Biochemist: A tryptophan sits on a loop of our target, a nuclear transport factor 2 family protein from Burkholderiales, facing a 69-residue minibinder.

The target is: MNESPTSTAMEPSAFLEPLAVYLEAFAEHDAARRGELLTRCLTADAEIWGPKRVFAGYAAISEKIAGFHKNWPECRLVLASGVNTFGNVARFAKAIVNEEGSVVASGQSVLELAPDGRISRVIPFWEALPPIPLLWPQHLAVPSSRETPNAA

The starting binder is: MSLLELLKERGYKEFLEIVEEHHFSQPMLDHMISRAVKKFEAEGASTEEEVDEIIDEGAEALFDFIENN

A model of the two together, with the target as the first chain:
């Protein structure tokens, strides 16, 4: 199914509004309330990816969030940036903060919207990108700019 | 060495290995240590085995985060 040529560049609020509801759902410890919030921001077949599995649908996603609450009750998932967007896709920075407000972990996610404006997919990454591998060809890498001028 | 000092030493070593292997950073390590100390202070520990149980709980939570997020 092909996208229309005019489907590019949705406004940031089109992504931020459902994202805010998702973050509220992620913070909600009551399963019934969390489920209601999830239906407002996710499609019924939405996917939240993890390294070991994909959590698909409201029940699996709600259970994922409950697992986070069980193991990390002192922490919350929060937004750490605005959104970069094109078409129905956004990326943004996020953080886990503890009760003291300290950032415990940072990362970015890619988010896709369905045509009805609800989130259909979130693909998360955590922490900073690792350095370029030592054996990577230098002509295919960003140049090192840290050389000092001749000190002679 | 007190049991609290043992918790900090063994906890640091255990959590550092996980944090470095999975490319987390110092803030996560600091949090895991603080969390373990708070659990020790709240519940106490009378043996080295009980210290290790506190550390193991933290490691399990960290692995759960890594695997599902």
């Amino acid at each position: 199914m092909n996208e229309s040529p005019t489907s590019t560049a949705m406004e940031p609020s089109a992504f931020l509004e459902p994202l805010a509801v998702y973050l509220e759902a992620f913070a909600e410890h009551d399963a019934a309330r969390r489920g209601e919030l999830l239906t407002r921001c996710l499609t019924a077949d939405a996917e939240i990816w993890g390294p070991k599995r994909v959590f698909a649908g409201y029940a699996a996603i709600s259970e994922k969030i409950a697992g986070f609450h069980k193991n990390w009750p002192e922490c919350r998932l929060v937004l750490a940036s605005g959104v970069n967007t094109f078409g129905n896709v956004a990326r943004f920075a996020k953080a886990i903060v503890n009760e003291e407000g300290s950032v415990v972990a940072s990362g970015q996610s890619v988010l896709e919207l369905a045509p009805d404006g609800r989130i259909s997919r979130v693909i998360p990454f955590w922490e900073a990108l690792p350095p370029i591998p030592l054996l990577w060809p230098q002509h295919l890498a960003v140049p090192s700019s840290r050389e000092t001028p001749n000190a002679a | 060495m007190s049991l609290l000092e043992l918790l900090k030493e063994r906890g640091y070593k255990e959590f550092l290995e996980i944090v470095e292997e999975h490319h987390f950073s110092q803030p996560m390590l600091d949090h895991m240590i603080s969390r373990a100390v708070k659990k020790f202070e709240a519940e106490g520990a009378s043996t080295e085995e009980e210290v290790d149980e506190i550390i193991d709980e933290g490691a399990e939570a960290l692995f759960d985060f890594i695997e599902n997020n």

Structural biologist: That is the target's W72, which meets the binder's second and third helices. Every structure and outcome here is computed, with nothing measured.

Biochemist: What does D to S at position 64 of the binder do?

Structural biologist: Predicted binding is stronger. In the third helix, D64 hydrogen-bonds to the target's N71 and rests against it. Serine keeps just the hydrogen bond, suggesting that a small neutral group suffices. This mutant becomes the running best.

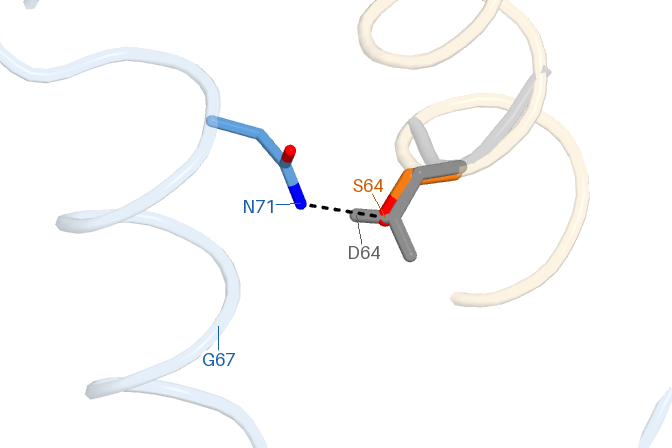
D to S at position 64 near target G67 and N71, with the old side chain gray, the new one orange and target residues blue. In every panel, a dashed line is a polar contact in that particular model; the text goes by what most predictions agree on, which may be fewer bonds.

Biochemist: And N to D at position 68?

Structural biologist: It is predicted to be harmful, so N68 stays. Both side chains lie against the target's F55, and aspartate adds a salt bridge to its R53. The contacts don't explain the decline.

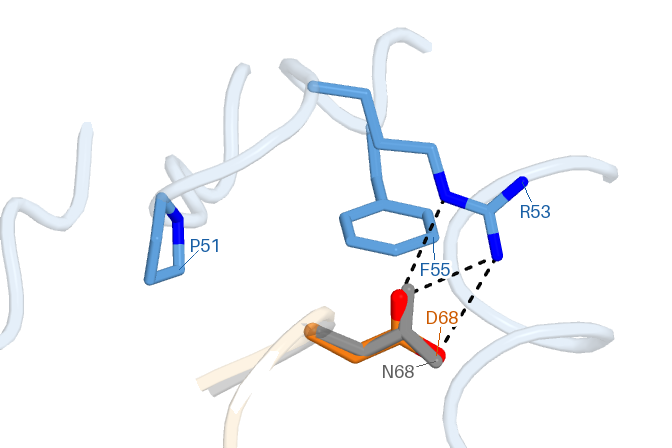
N to D at position 68, with target P51, R53 and F55.

Biochemist: Take S to A at position 25, R to Q at position 35 and A to L at position 61 together.

Structural biologist: That mutant is far inferior by the score. Position 25 gives up only a faint touch on the target's E127. Glutamine, though, loses arginine's salt bridge to target E74 and hydrogen bond to the N71 backbone, while leucine loses alanine's packing and backbone hydrogen bond with W72. The blame can't be divided.

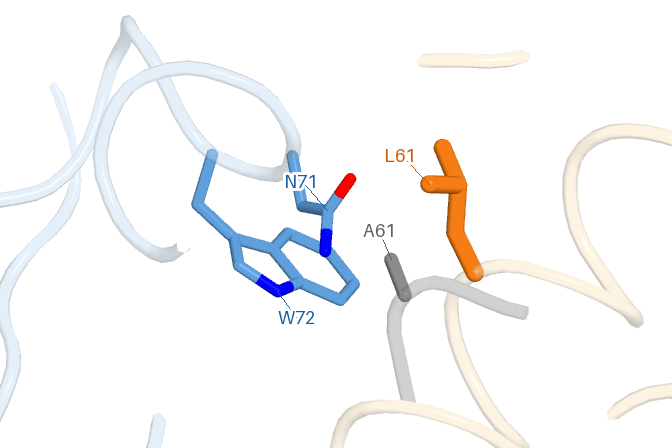
A to L at position 61, with target N71 and W72.

Biochemist: What about A to F at position 61, alone?

Structural biologist: Predicted binding is much weaker, and the binder finds no reliable placement. A61 nestles against the target's N71 and W72, close enough for its backbone to bond to W72. A ring probably has no room there.

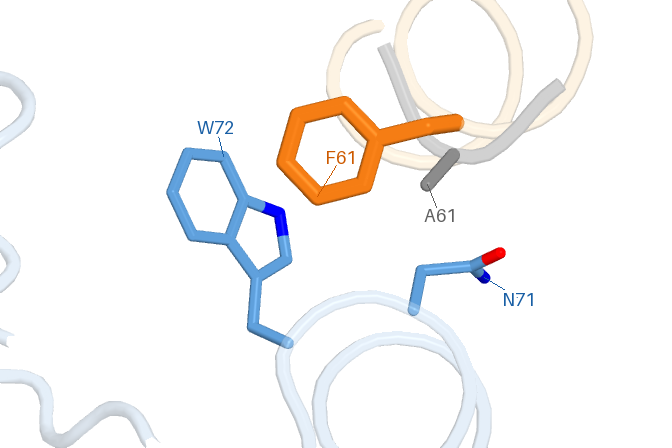
A to F at position 61, with target N71 and W72.

Biochemist: Suppose we pair H to E at position 31 with A to L at position 61.

Structural biologist: The pair is predicted to be very harmful, leaving the pose uncertain. H31, in the second helix, hydrogen-bonds to the target's E74 and N98 and leans on its V104. Glutamate might repel E74, but leucine's bulk could be enough to explain this.

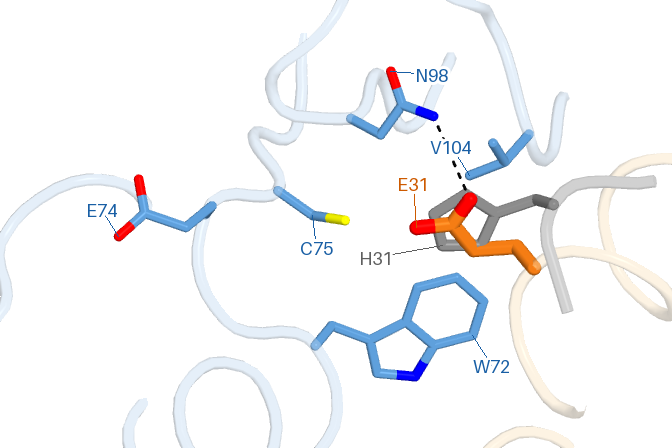
H to E at position 31, with target W72, E74, C75, N98 and V104.

Biochemist: How about R to Y at position 35 with F to H at position 65?

Structural biologist: It scores far below the running best, with no dependable complex. F65 sits among the target's hydrophobic F68, W72, I96 and W126, where polar histidine presumably fits poorly. Tyrosine also cannot replace arginine's charge beside target E74. Either could be responsible.

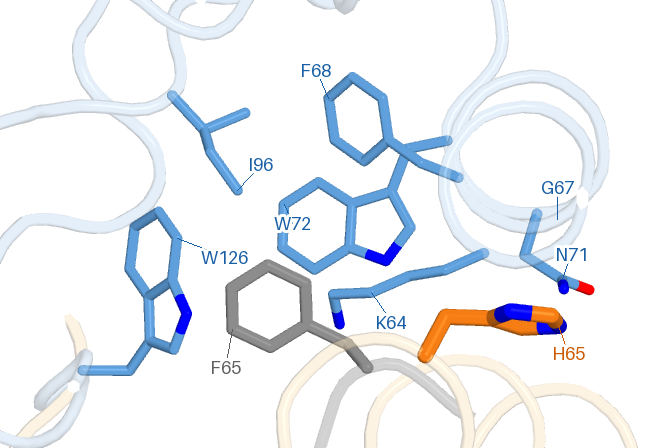
F to H at position 65, with target K64, G67, F68, N71, W72, I96 and W126.

Biochemist: At the binder's tail, what does N to W at position 69 do?

Structural biologist: It makes predicted binding much weaker. N69 hydrogen-bonds to the target's K64 and, through its backbone, to target W126. With tryptophan no trustworthy pose emerges, perhaps because the double ring is too large.

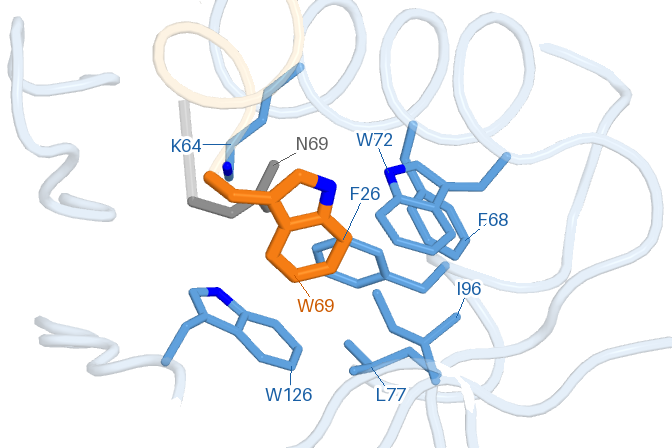
N to W at position 69, with target F26, K64, F68, W72, L77, I96 and W126.

Biochemist: And M to A at position 32?

Structural biologist: By the score, it is inferior. M32 reaches from the second helix to cover the target's W72, and alanine falls short. Small gains elsewhere apparently don't repay that lost hydrophobic contact.

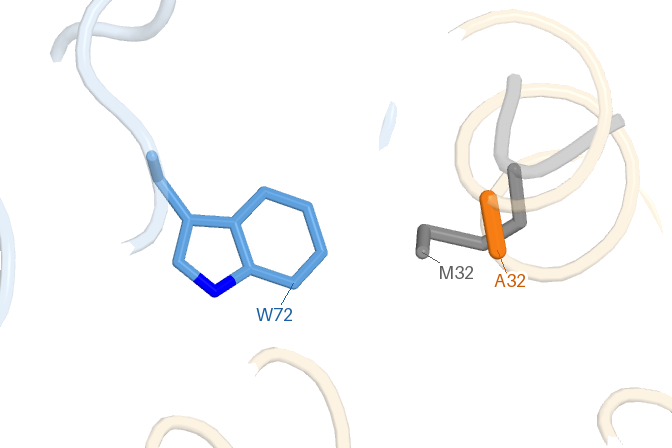
M to A at position 32, with target W72.

Biochemist: What happens with N to S at position 68?

Structural biologist: Predicted binding weakens. Serine still touches the target's F55, but the neighboring binder residue E67 loses its backbone hydrogen bond to target K52. The end of the helix may sit less well.

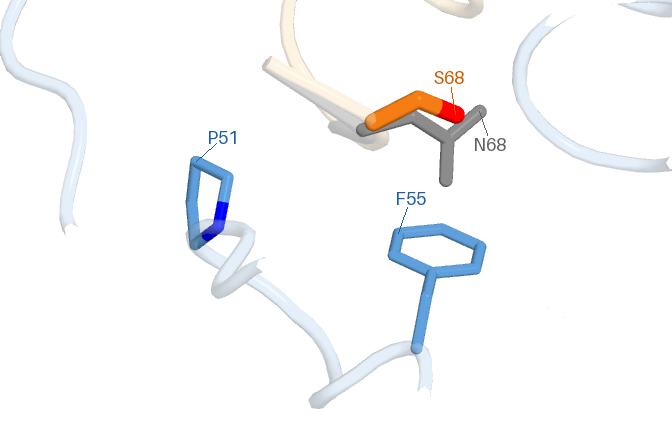
N to S at position 68, with target P51 and F55.

Biochemist: Now combine N to D at position 68 with N to F at position 69.

Structural biologist: This is predicted to be helpful, and both mutations enter the running best. F69 trades asparagine's hydrogen bond to the target's K64 for packing against target F26, K64 and F68, keeping the backbone bond to W126. D68 forms a salt bridge with target R53 and a backbone bond to K64. Aspartate alone was harmful, so I infer that phenylalanine, fitting where tryptophan apparently cannot, supplies the gain or lets aspartate contribute.

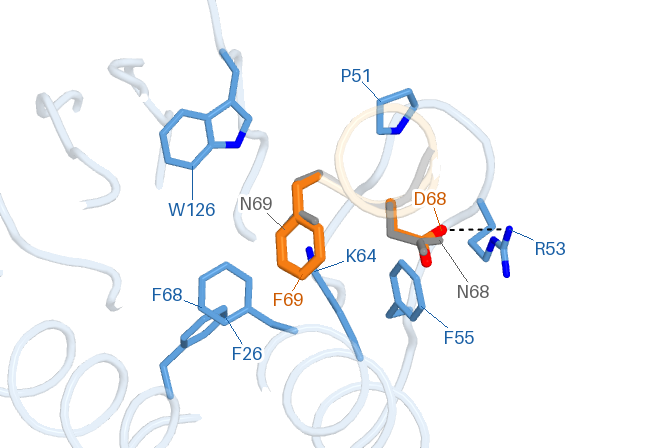
N to F at position 69 and N to D at position 68, with target F26, P51, R53, F55, K64, F68 and W126.

Biochemist: What of S to R at position 34 plus E to D at position 67?

Structural biologist: Predicted binding is weaker, and neither is kept. Arginine reaches the target's E100 for a salt bridge where serine had no lasting contact. Aspartate preserves glutamate's packing and backbone bond with target K52. Nothing in those contacts accounts for the drop.

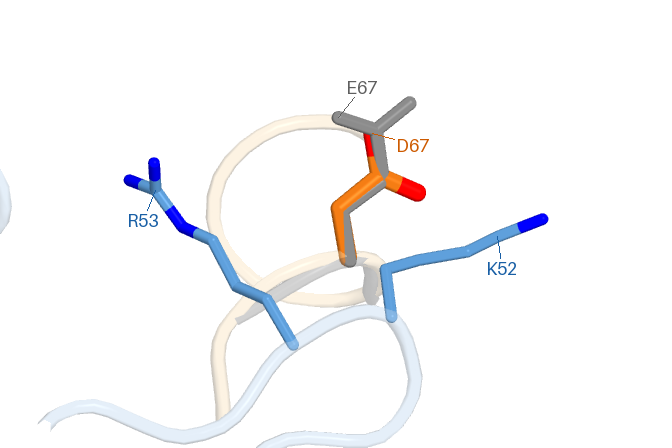
E to D at position 67, with target K52 and R53.

Biochemist: Consider L to N at position 62, F to Y at position 65 and D to K at position 68.

Structural biologist: Together they are predicted to be very harmful, and the binding arrangement becomes unclear. Asparagine replaces a leucine lying on the target's W72, tyrosine brings a hydroxyl to the hydrophobic patch, and lysine puts positive charge near target R53. Each is a plausible cause.

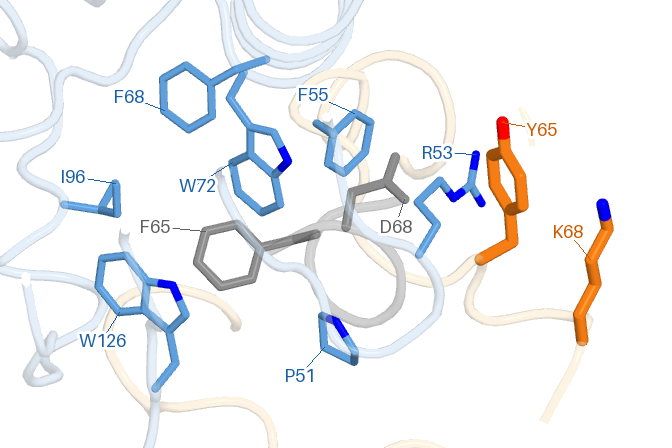
D to K at position 68 and F to Y at position 65, laid onto the earlier design's pose, with target P51, R53, F55, F68, W72, I96 and W126.

Biochemist: And L to Q at position 62 with F to M at position 65?

Structural biologist: The result is far inferior by the score, again without a credible pose. Both original residues contact the target's W72. Glutamine is polar, and methionine, though hydrophobic, lacks a flat ring, so either may loosen that packing.

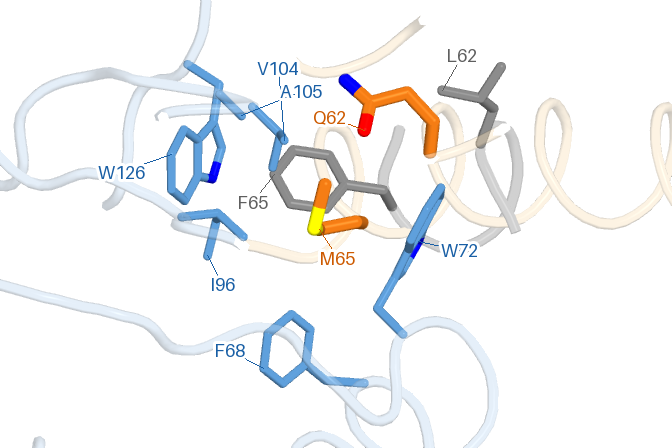
F to M at position 65 and L to Q at position 62, with target F68, W72, I96, V104, A105 and W126.

Biochemist: How does R to M at position 35 fare by itself?

Structural biologist: Predicted binding is weaker. Methionine only grazes the target's N71, W72 and P73. Arginine's salt bridge to E74 and hydrogen bond to N71 vanish, as does binder H31's bond to E74. Arginine seems to support that whole polar network.

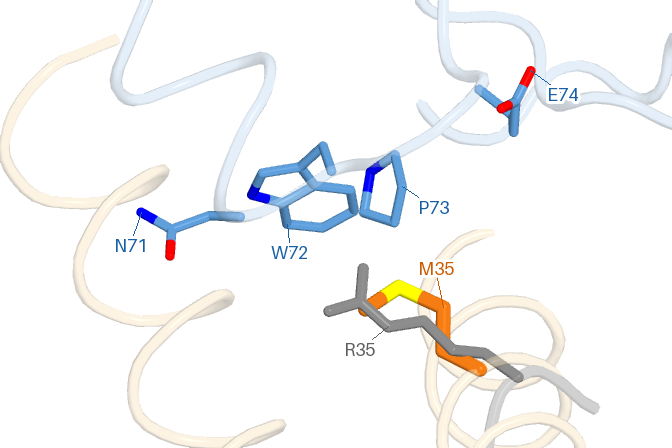
R to M at position 35, with target N71, W72, P73 and E74.

Biochemist: Take L to K at position 16, I to F at position 66 and E to D at position 67.

Structural biologist: This mutant is superior by the score and becomes the running best. Position 16, in the first helix, stays clear of the target, and position 66 only brushes target P51 either way. D67 now adds a salt bridge to target K52, while the binder's F24 and S25 gain contacts with target W126 and E127. No mutation earns individual credit, particularly as D67 also appeared in a poorer mutant.

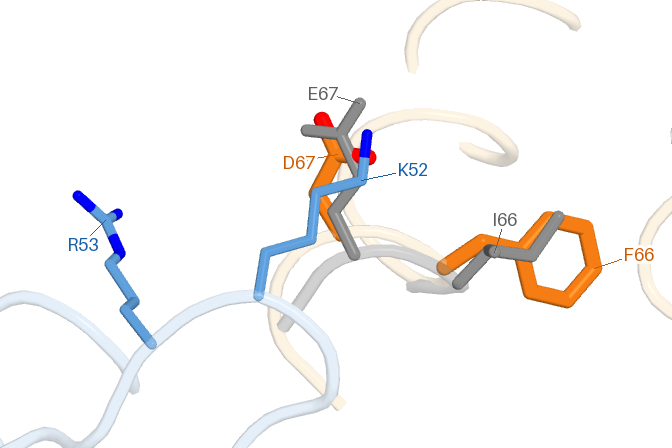
E to D at position 67 and I to F at position 66, with target K52 and R53.

Biochemist: What does P to A at position 27 change?

Structural biologist: It is predicted to be harmless, scoring about the same, so proline stays. P27 rests on the target's V104, whereas alanine just skims V103 and V104. That packing looks dispensable.

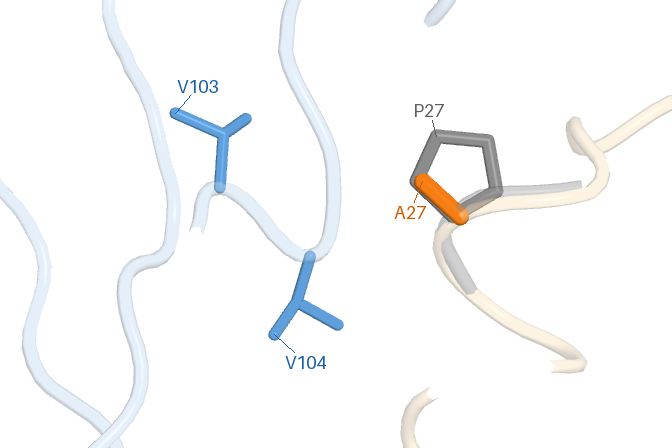
P to A at position 27, with target V103 and V104.

Biochemist: How about H to Q at position 22, F to G at position 24 and S to R at position 34?

Structural biologist: Predicted binding is much weaker, with no settled pose. H22 and S34 have no regular target partners, but F24, in a binder loop, lies against target A105, W126 and E127. Losing its ring is my main suspect, though it isn't isolated.

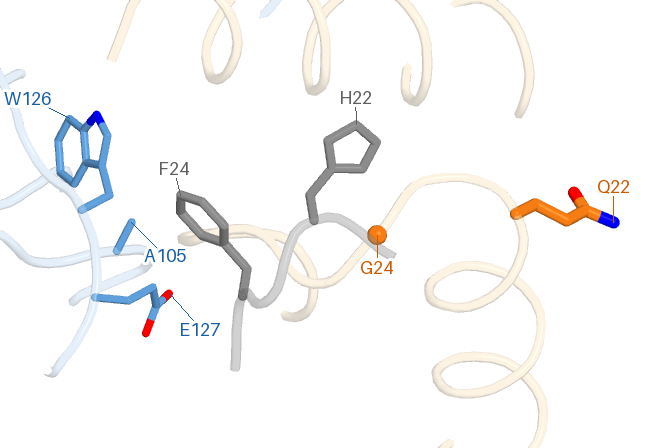
F to G at position 24 and H to Q at position 22, laid onto the earlier design's pose, with target A105, W126 and E127.

Biochemist: And H to F at position 23 with S to R at position 34?

Structural biologist: That combination is predicted to be harmful. Either ring at position 23 hardly reaches the target's E127. R34 pairs with target E100, but binder S25 loses its backbone bond to E127, and H31 slips off target W72 and C75. The new bridge may not offset those losses.

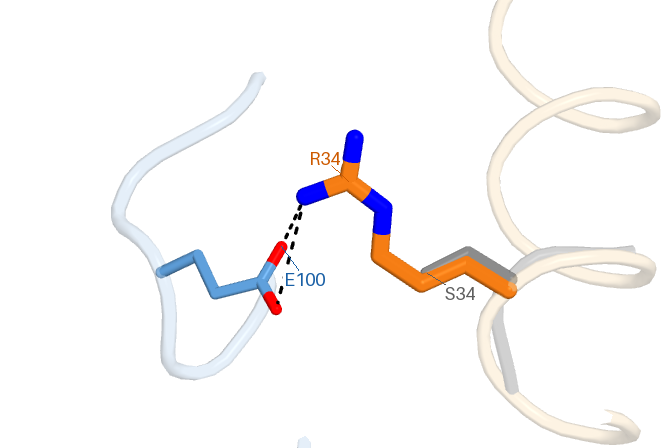
S to R at position 34, with target E100.

Biochemist: What if S to R at position 34 accompanies R to M at position 35?

Structural biologist: By the score, it is far inferior. R34 bridges to the target's E100, but M35 merely rests on target P73, and both it and H31 lose their hold on E74. An arginine one position earlier apparently cannot stand in for R35.

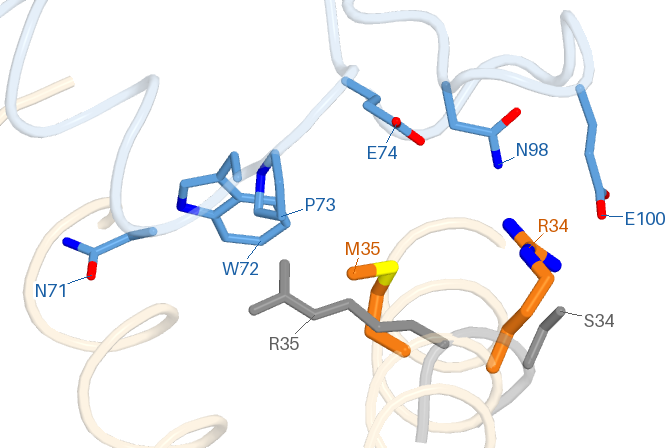
R to M at position 35 and S to R at position 34, with target N71, W72, P73, E74, N98 and E100.

Biochemist: Which design is best overall?

Structural biologist: The one carrying K16, S64, F66, D67, D68 and F69. Its predicted binding is much stronger than the starting binder's, with a confidently modelled interface.

Its sequence is: MSLLELLKERGYKEFKEIVEEHHFSQPMLDHMISRAVKKFEAEGASTEEEVDEIIDEGAEALFSFFDDF

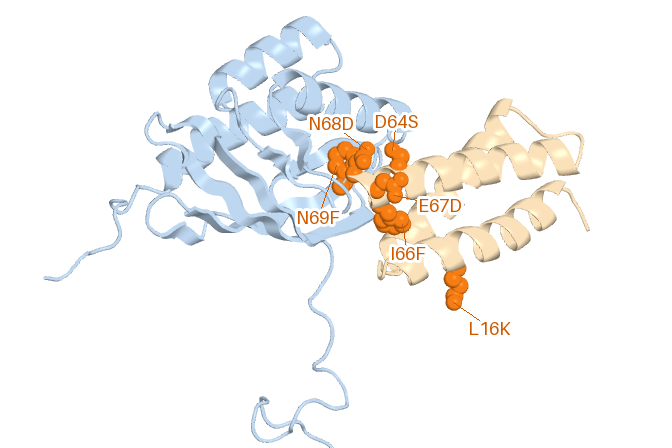
The final complex, with the target pale blue, the binder pale orange and side chains that differ from the start as orange spheres.

Biochemist: So what does this target want?

Structural biologist: The predictions favor hydrophobic cover around its W72 from binder M28, M32, L62 and F65, with a small alanine at 61. Phenylalanines at binder positions 24 and 69 meet the target's W126 and its F26 and F68, respectively, though neither was changed alone in the final setting.

Among polar contacts, they favor binder H31 and R35 at target E74, and a small hydrogen-bonding serine at 64 beside target N71. Aspartates at 67 and 68 suit the target's K52 and R53, but improved the score only alongside other mutations.

They argue against bulk at binder position 61, tryptophan at 69, trimming M32 and removing R35's charge. Less certainly, avoid polar replacements at 62 and 65, and arginine at 34: an extra salt bridge is no guarantee of stronger predicted binding.